# Mutating a nanobody against a bacterial SnoaL-like domain-containing protein

The starting design was a 119-residue nanobody, modeled against a bacterial SnoaL-like domain-containing protein.

Target sequence: MVFQLLWTQAVVDPLGEMVARNFVDHLANRDLDRTTALLSAKVNFDGKVVEGEEARSAFLQRTFAAHPASIRFSRVTVMTGPQAVARFGRPPARLGTLNLDRALVVLARRKIGGLVLVLEEEDRIPGRWRVVALTD

Starting nanobody: QVQLAETGGGLVQPGGARTLSCAASESISSFSIMGWYRQAPGKPRELVAEISKLGVIEYGDSLKGRFTISRDNAANTVNLQMNNLAPEDTALYYCNAIRIRGFSFSAYWGQGTQVTVSS

Structure prediction before any mutation:
Amino acid sequence: MVFQLLWTQAVVDPLGEMVARNFVDHLANRDLDRTTALLSAKVNFDGKVVEGEEARSAFLQRTFAAHPASIRFSRVTVMTGPQAVARFGRPPARLGTLNLDRALVVLARRKIGGLVLVLEEEDRIPGRWRVVALTD
Amino acid sequence: QVQLAETGGGLVQPGGARTLSCAASESISSFSIMGWYRQAPGKPRELVAEISKLGVIEYGDSLKGRFTISRDNAANTVNLQMNNLAPEDTALYYCNAIRIRGFSFSAYWGQGTQVTVSS
Repeated sequence: MVFQLLWTQAVVDPLGEMVARNFVDHLANRDLDRTTALLSAKVNFDGKVVEGEEARSAFLQRTFAAHPASIRFSRVTVMTGPQAVARFGRPPARLGTLNLDRALVVLARRKIGGLVLVLEEEDRIPGRWRVVALTD
Repeated sequence: QVQLAETGGGLVQPGGARTLSCAASESISSFSIMGWYRQAPGKPRELVAEISKLGVIEYGDSLKGRFTISRDNAANTVNLQMNNLAPEDTALYYCNAIRIRGFSFSAYWGQGTQVTVSS
């Protein structure tokens, strides 16, 4: 327990980082199926919790429609939840209860604007990282 | 609208020093990250330095030790101290500010200030 806690607070899990970067790439390429596949069963879309494959896919489709130009991220930073809190403070309550102690936080920066993601390991399956929150 | 204004650019001799300053039209304490990027002609824009709201600093690759970023909340500026300048530091230097509120993400850019290192 102590080693895992120290690890998740100090070092980004390489599998989690790979999933995070894959998700960002899929989103940038507007790959609905691959992007949806990396979402958790329940996803917080900027304060609205969405559950179910069709509902989550519909939210992604609305996101793609709101950004008709190609989405290219110029810088993607992956950090642990504790690192994000140390840098920016705790997130607002509208994002629900997130277990930031074991989460990854991703800043995907564009020239104007960007994307914030939170990933957690789902269903106690080691290495099964999924996006649990996303905003734009 | 948020506006960022860079000052302090100009011509500098090799080995020289220069401080760039970025003033914001809103309190800089409202931004989660502020920083400096640079772009030389024909090259992509690259990170020089950034500082988070709570003071965590990151520098671009190979720029540590010569460049120092600081936040001055009283003056409402973010400053870049550049020392031992070399011709490869010649570029247009841009101020950048990022506001994160929850997971909302907004980015703002200044128009840039030119730094030219030549004899």

Residues are numbered sequentially along each chain, not by an antibody scheme. In the binder's CDR2, E50 and E58 formed salt bridges with target arginines, while S52, L54 and V56 gathered around target R87. CDR1 rested on the neighboring target F88. CDR3 lay across a largely nonpolar stretch of target strands, and the binder's framework residues R45 and W109 sat near target K111.

Each round mutated the baseline, meaning the best design up to that point. All structures and effects on binding were computed, and none was tested by experiment.

## Round 1

The mutation was S to Y at position 32, where the CDR1 serine rested against target F88. With tyrosine in place, predicted binding was much weaker than for the baseline. No reliable bound arrangement emerged, perhaps because the site lacked room for a large ring.

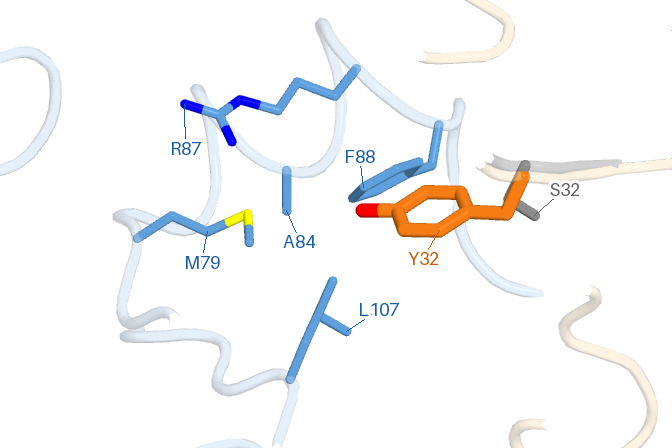
S to Y at position 32 is overlaid on the earlier pose, with the old side chain gray, the new one orange and target residues, including R87 and F88, blue. Dashes in these pictures mark polar contacts in a single prediction; the description keeps to bonds found in a majority of the models.

## Round 2

This round combined S to N at position 32, L to G at position 54 and A to I at position 107. Binder S32 touched target F88, and binder A107 grazed target K111 and G113. Binder L54 lay against target A86, R87 and F88, sharing a backbone hydrogen bond with R87.

The predicted outcome for engagement of the target was a large loss. The variant could not be placed with confidence. Removing the leucine's packing was a plausible cause, but the mutations were not separated.

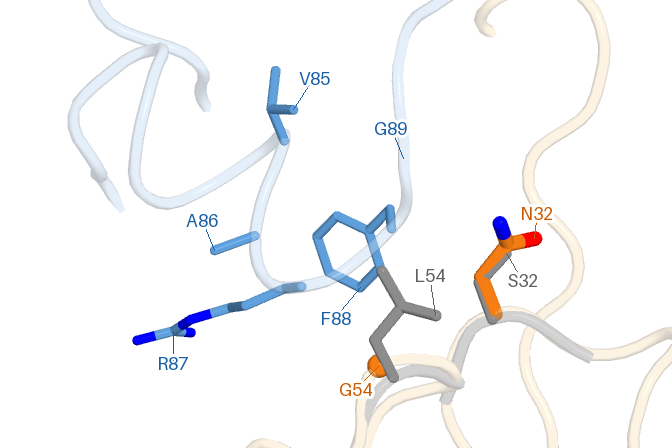
L to G at position 54 and S to N at position 32 are superimposed on the earlier pose near target A86, R87 and F88.

## Round 3

E to Y at position 50 replaced the CDR2 glutamate that formed salt bridges with target R75 and R109. Relative to the baseline, it was predicted to be highly detrimental. The modeled complex was uncertain, probably because a neutral side chain could not balance the two positive charges.

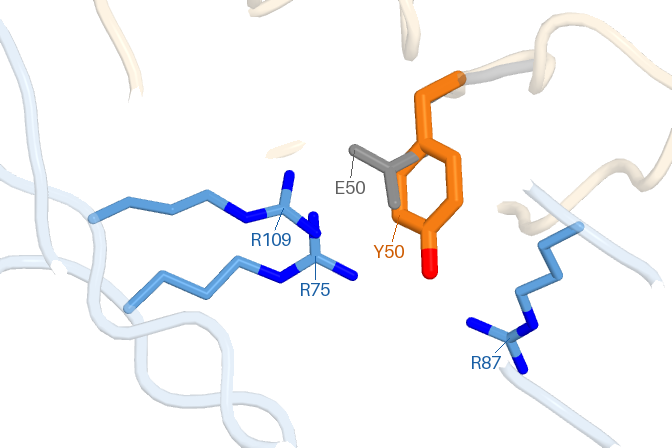
E to Y at position 50 is laid onto the earlier pose beside target R75, R87 and R109.

## Round 4

CDR3 received G to R at position 102, F to V at position 103 and F to Y at position 105. Binder G102 only brushed target P92, R94 and L95. Binder F103 packed against target L95, L98, V116, V118, A133 and T135, and binder F105 against target L107, R109, G113 and G114.

With these mutations, computed binding was far weaker than for the baseline. No dependable structure resulted. Disturbing both aromatic contacts while stiffening the glycine position may have unseated the loop, though no single mutation could be blamed.

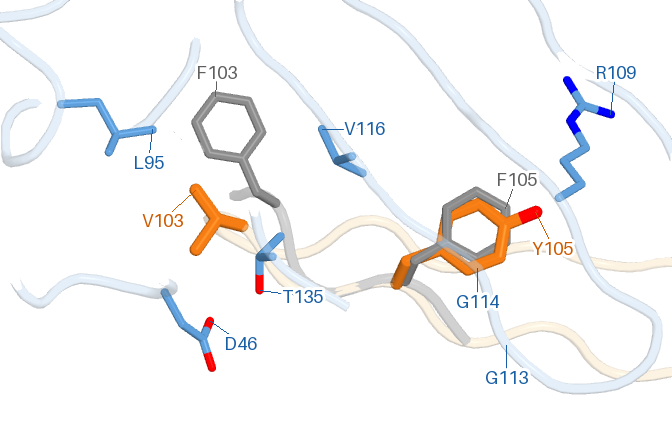
F to V at position 103 and F to Y at position 105 appear with target L95, R109, V116 and T135.

## Round 5

F to L at position 103 was made alone. The phenylalanine had occupied the nonpolar patch around target L95, V116 and A133, with its backbone hydrogen-bonded to target T135. The predicted outcome was a large improvement, and the variant became the baseline.

The leucine contacted target D46, L95, V116, A133, L134 and T135, and formed a backbone-to-backbone hydrogen bond with V116. Elsewhere, binder Y37 gained hydrogen bonds to target R75 and R109, and binder I100 met target F88. A smaller but still hydrophobic side chain apparently let CDR3 settle against the target strand.

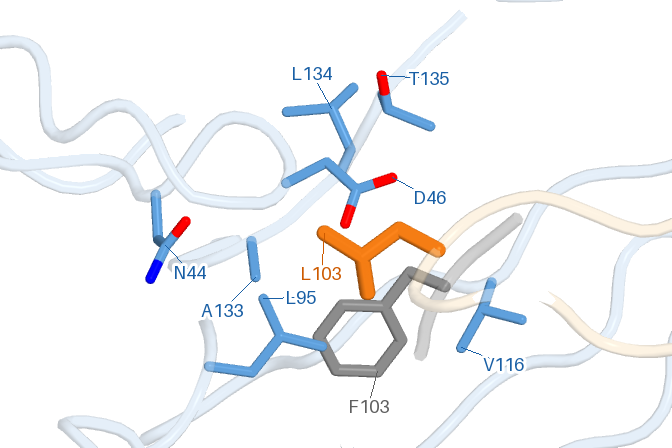
F to L at position 103 is shown among target D46, L95, V116, A133, L134 and T135.

## Round 6

L to N at position 54 altered the CDR2 leucine that covered target A86, R87 and F88. The mutation was expected to harm binding greatly relative to the new baseline.

The asparagine hydrogen-bonded to the backbone of target A86 and still touched R87, but no longer packed against A86 or F88. Binder E58 gained a salt bridge with target R87, while binder A107 lost its hold on target I112. The added polar contacts seemingly could not repay the lost packing.

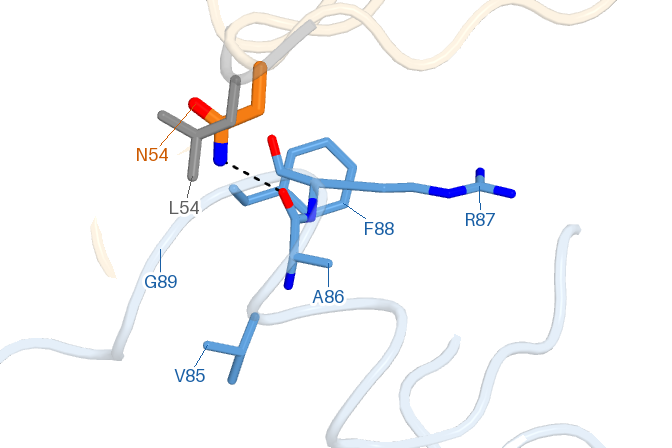
L to N at position 54 is shown beside target A86, R87 and F88.

## Round 7

I to F at position 100 enlarged a CDR3 residue that leaned on target F88. With phenylalanine there, predicted binding was about the same as for the baseline, so isoleucine stayed. The ring reached target L107 as well as F88, and the contacts did not explain why this brought no benefit.

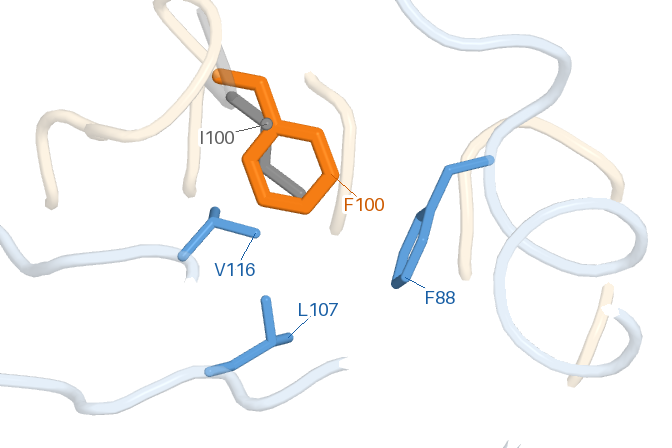
I to F at position 100 appears with target F88, L107 and V116.

## Round 8

E to S at position 50 put a short polar residue in place of the glutamate paired with target R75 and R109. The computed outcome was a large loss against the baseline. No convincing complex was found, and a hydroxyl presumably offered neither the reach nor the charge of the carboxylate.

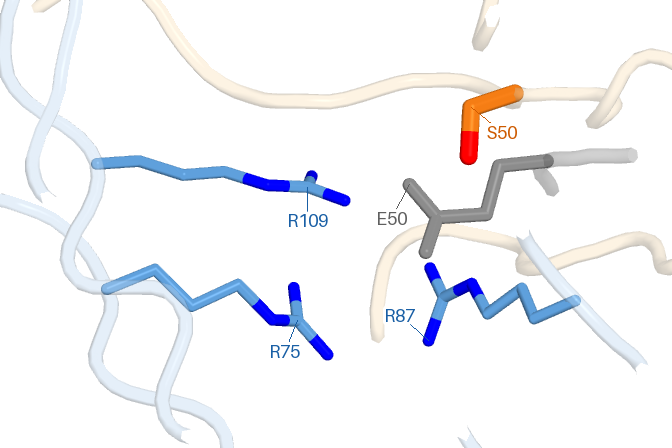
E to S at position 50 is shown near target R75, R87 and R109.

## Round 9

E to I at position 50 exchanged the same partner of target R75 and R109 for a branched hydrocarbon. It was predicted to be strongly detrimental relative to the baseline. The binder's placement became unreliable, consistent with a nonpolar group leaving both arginines uncompensated.

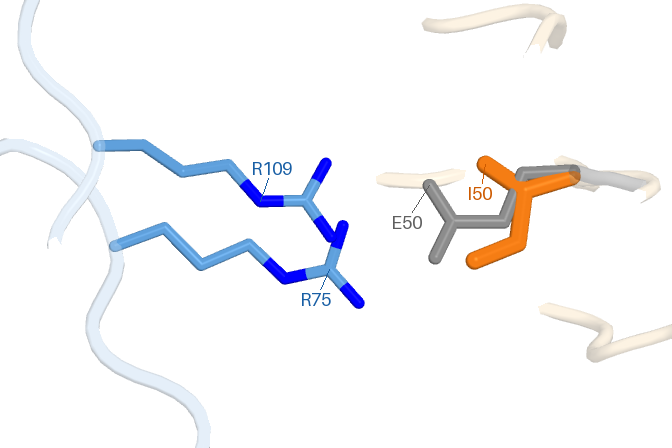
E to I at position 50 is overlaid on the earlier pose with target R75 and R109.

## Round 10

S to E at position 52 changed a CDR2 serine that hydrogen-bonded to the backbone of target R87 and nestled against R87 and F88. With glutamate in place, modeled binding was much weaker than for the baseline. No trustworthy contacts could be assigned. The longer side chain probably did not fit, despite the nearby positive charge.

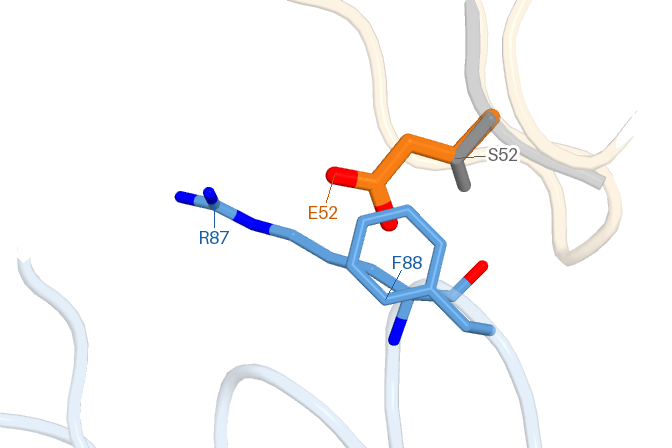
S to E at position 52 is superimposed on the earlier pose beside target R87 and F88.

## Round 11

E to W at position 50 introduced a large aromatic residue where glutamate bridged target R75 and R109. The predicted result was a severe loss of engagement relative to the baseline, with no well-defined binding mode. Aromatic rings can stack on arginine, but that apparently could not replace the salt bridges.

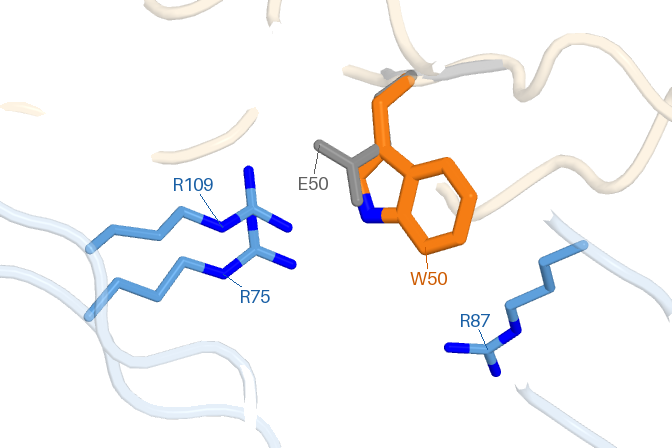
E to W at position 50 is laid onto the earlier pose near target R75, R87 and R109.

## Round 12

The mutation was A to E at position 107. In the baseline, this CDR3 alanine touched target I112, and their backbones shared a hydrogen bond. Glutamate was expected to be very damaging to binding. The variant found no clear seat on the target, possibly because a carboxylate was costly to bury beside the nonpolar isoleucine.

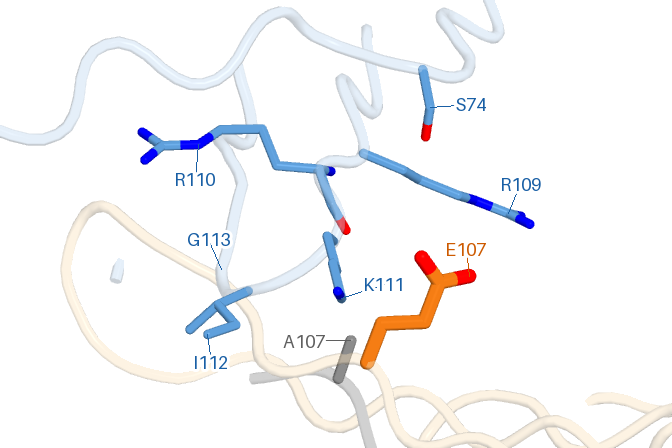
A to E at position 107 appears with target R109, K111, I112 and G113.

## Round 13

This round joined I to L at position 98, S to D at position 106 and A to I at position 107. Binder I98 lay against target R109, binder S106 skimmed target I112 and G113, and binder A107 held target I112. With all three mutations, predicted binding was stronger, and the variant became the baseline.

Binder L98 and D106 made much the same contacts as their predecessors. Binder I107 kept the backbone hydrogen bond and spread across target R109, I112 and G113, although binder Y37 lost its bond to target R109. The broader packing may have contributed, but the gain could be credited only to the combination.

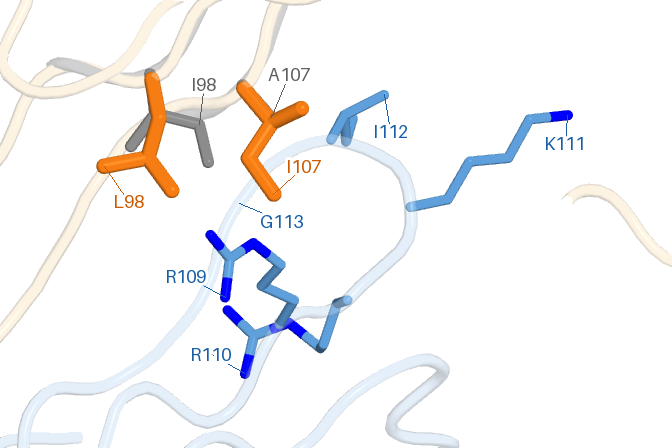
A to I at position 107 and I to L at position 98 are shown with target R109, I112 and G113.

## Round 14

S to T at position 104 added a methyl group to a CDR3 residue in glancing contact with target G114, L115, V116 and T135. The computed outcome was essentially no change, and the baseline kept serine. Threonine packed against target T135, a contact that was probably too modest to matter.

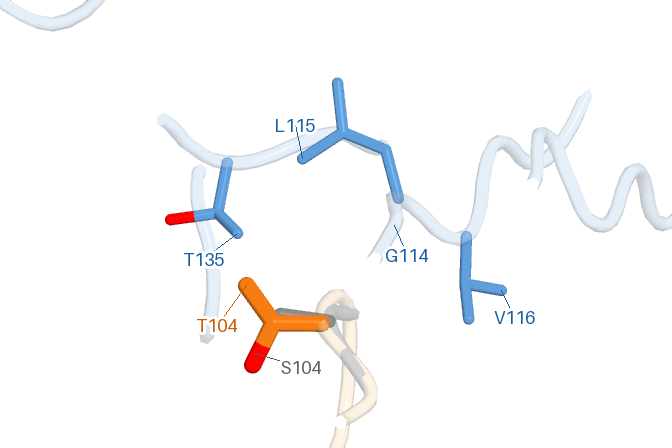
S to T at position 104 is shown beside target G114, L115, V116 and T135.

## Round 15

S to L at position 52 removed the hydroxyl from the serine tucked against target R87 and F88. Relative to the baseline, it was predicted to impair binding severely, and the bound geometry was left in doubt. Together with the glutamate result, this suggested that the site needed a small residue able to hydrogen-bond to the target backbone.

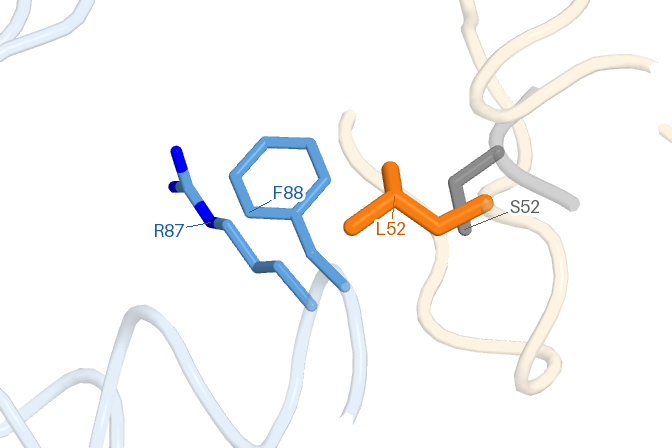
S to L at position 52 is overlaid on the earlier pose with target R87 and F88.

## Round 16

I to F at position 100 was repeated on the current baseline, where the isoleucine still rested on target F88. With phenylalanine in place, predicted binding was stronger, and this variant became the baseline.

The ring contacted target F88, L107 and V116. Binder L103 also gained a backbone hydrogen bond to target D46, and binder I107 reached target K111. Because the same mutation had been neutral in round 7, the round 13 mutations may have positioned CDR3 so that the ring filled the hydrophobic site more fully.

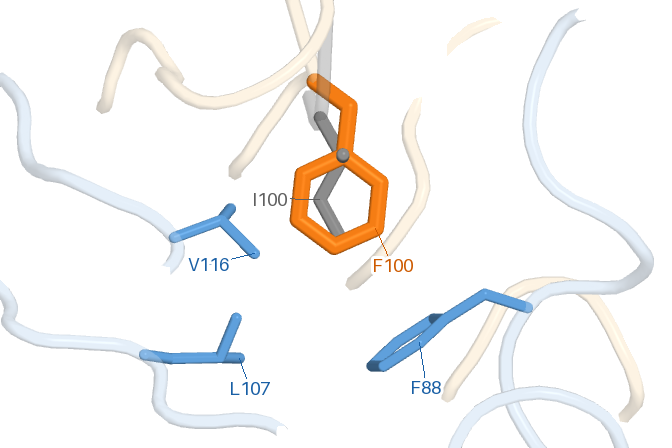
I to F at position 100 is shown among target F88, L107 and V116.

## Round 17

S to N at position 32 was now made alone, at a serine that only grazed target F88. The predicted outcome was no appreciable change, so the baseline stood. Asparagine touched F88 just as lightly, and binder I107 lost its packing against target K111. This peripheral position seemed to tolerate a modest polar residue, unlike the bulky tyrosine.

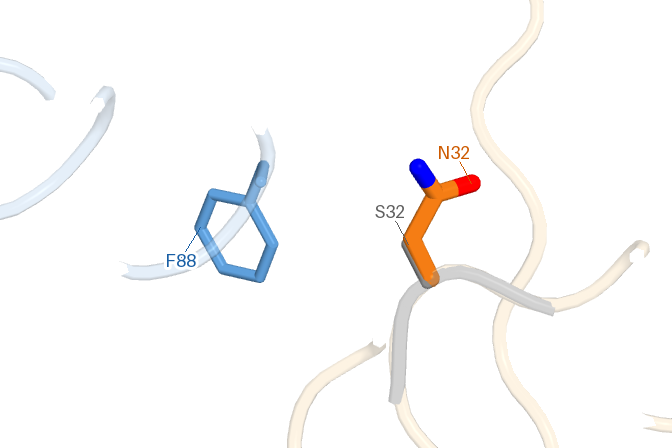
S to N at position 32 appears beside target F88.

## Round 18

E to G at position 50 deleted the side chain that paired with target R75 and R109. It was predicted to be highly detrimental relative to the baseline, and no credible complex emerged. Small, branched and aromatic replacements had all fared alike, pointing to the missing negative charge as the shared cause.

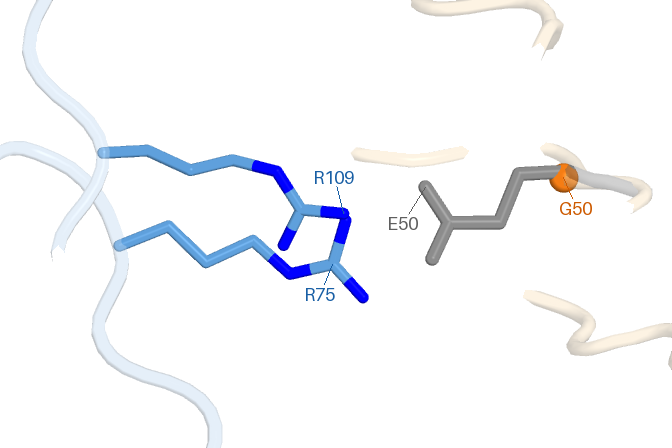
E to G at position 50 is superimposed on the earlier pose near target R75 and R109.

## The resulting design

The best design overall came from round 16. It carried I to L at position 98, I to F at position 100, F to L at position 103, S to D at position 106 and A to I at position 107, all in CDR3. Its predicted binding was far better than that of the starting design, and its interface was modeled with confidence.

Final nanobody: QVQLAETGGGLVQPGGARTLSCAASESISSFSIMGWYRQAPGKPRELVAEISKLGVIEYGDSLKGRFTISRDNAANTVNLQMNNLAPEDTALYYCNALRFRGLSFDIYWGQGTQVTVSS

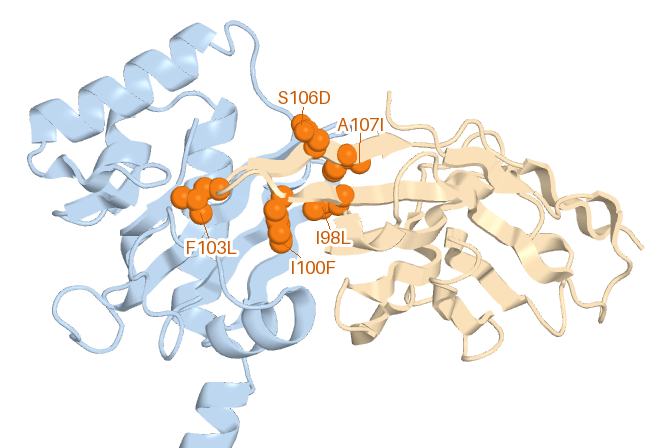
The whole final complex is shown with the target pale blue, the binder pale orange and the side chains that differ from the start as orange spheres.

## What this target wants from a binder

The predictions favored a charged anchor beside an extended hydrophobic contact. The anchor was glutamate at binder position 50, facing target R75 and R109. Around target R87 and F88, they favored a small hydrogen-bonding serine at binder position 52 and a nonpolar leucine at 54.

In CDR3, leucine was preferred to phenylalanine at position 103, against target L95, V116 and A133. Phenylalanine at 100 helped only once binder L98, D106 and I107 were present. Binder L103, F105 and I107 combined side-chain packing with backbone hydrogen bonds to target V116, G114 and I112, respectively, suggesting that hydrophobic residues here should be sized to let the backbones pair.

Conservative mutations at binder positions 32 and 104 offered no predicted gain. The choices to avoid, by these predictions, were an uncharged residue at 50, tyrosine at 32, a long side chain at 52, and polar or charged replacements for the nonpolar contacts at 54 and 107.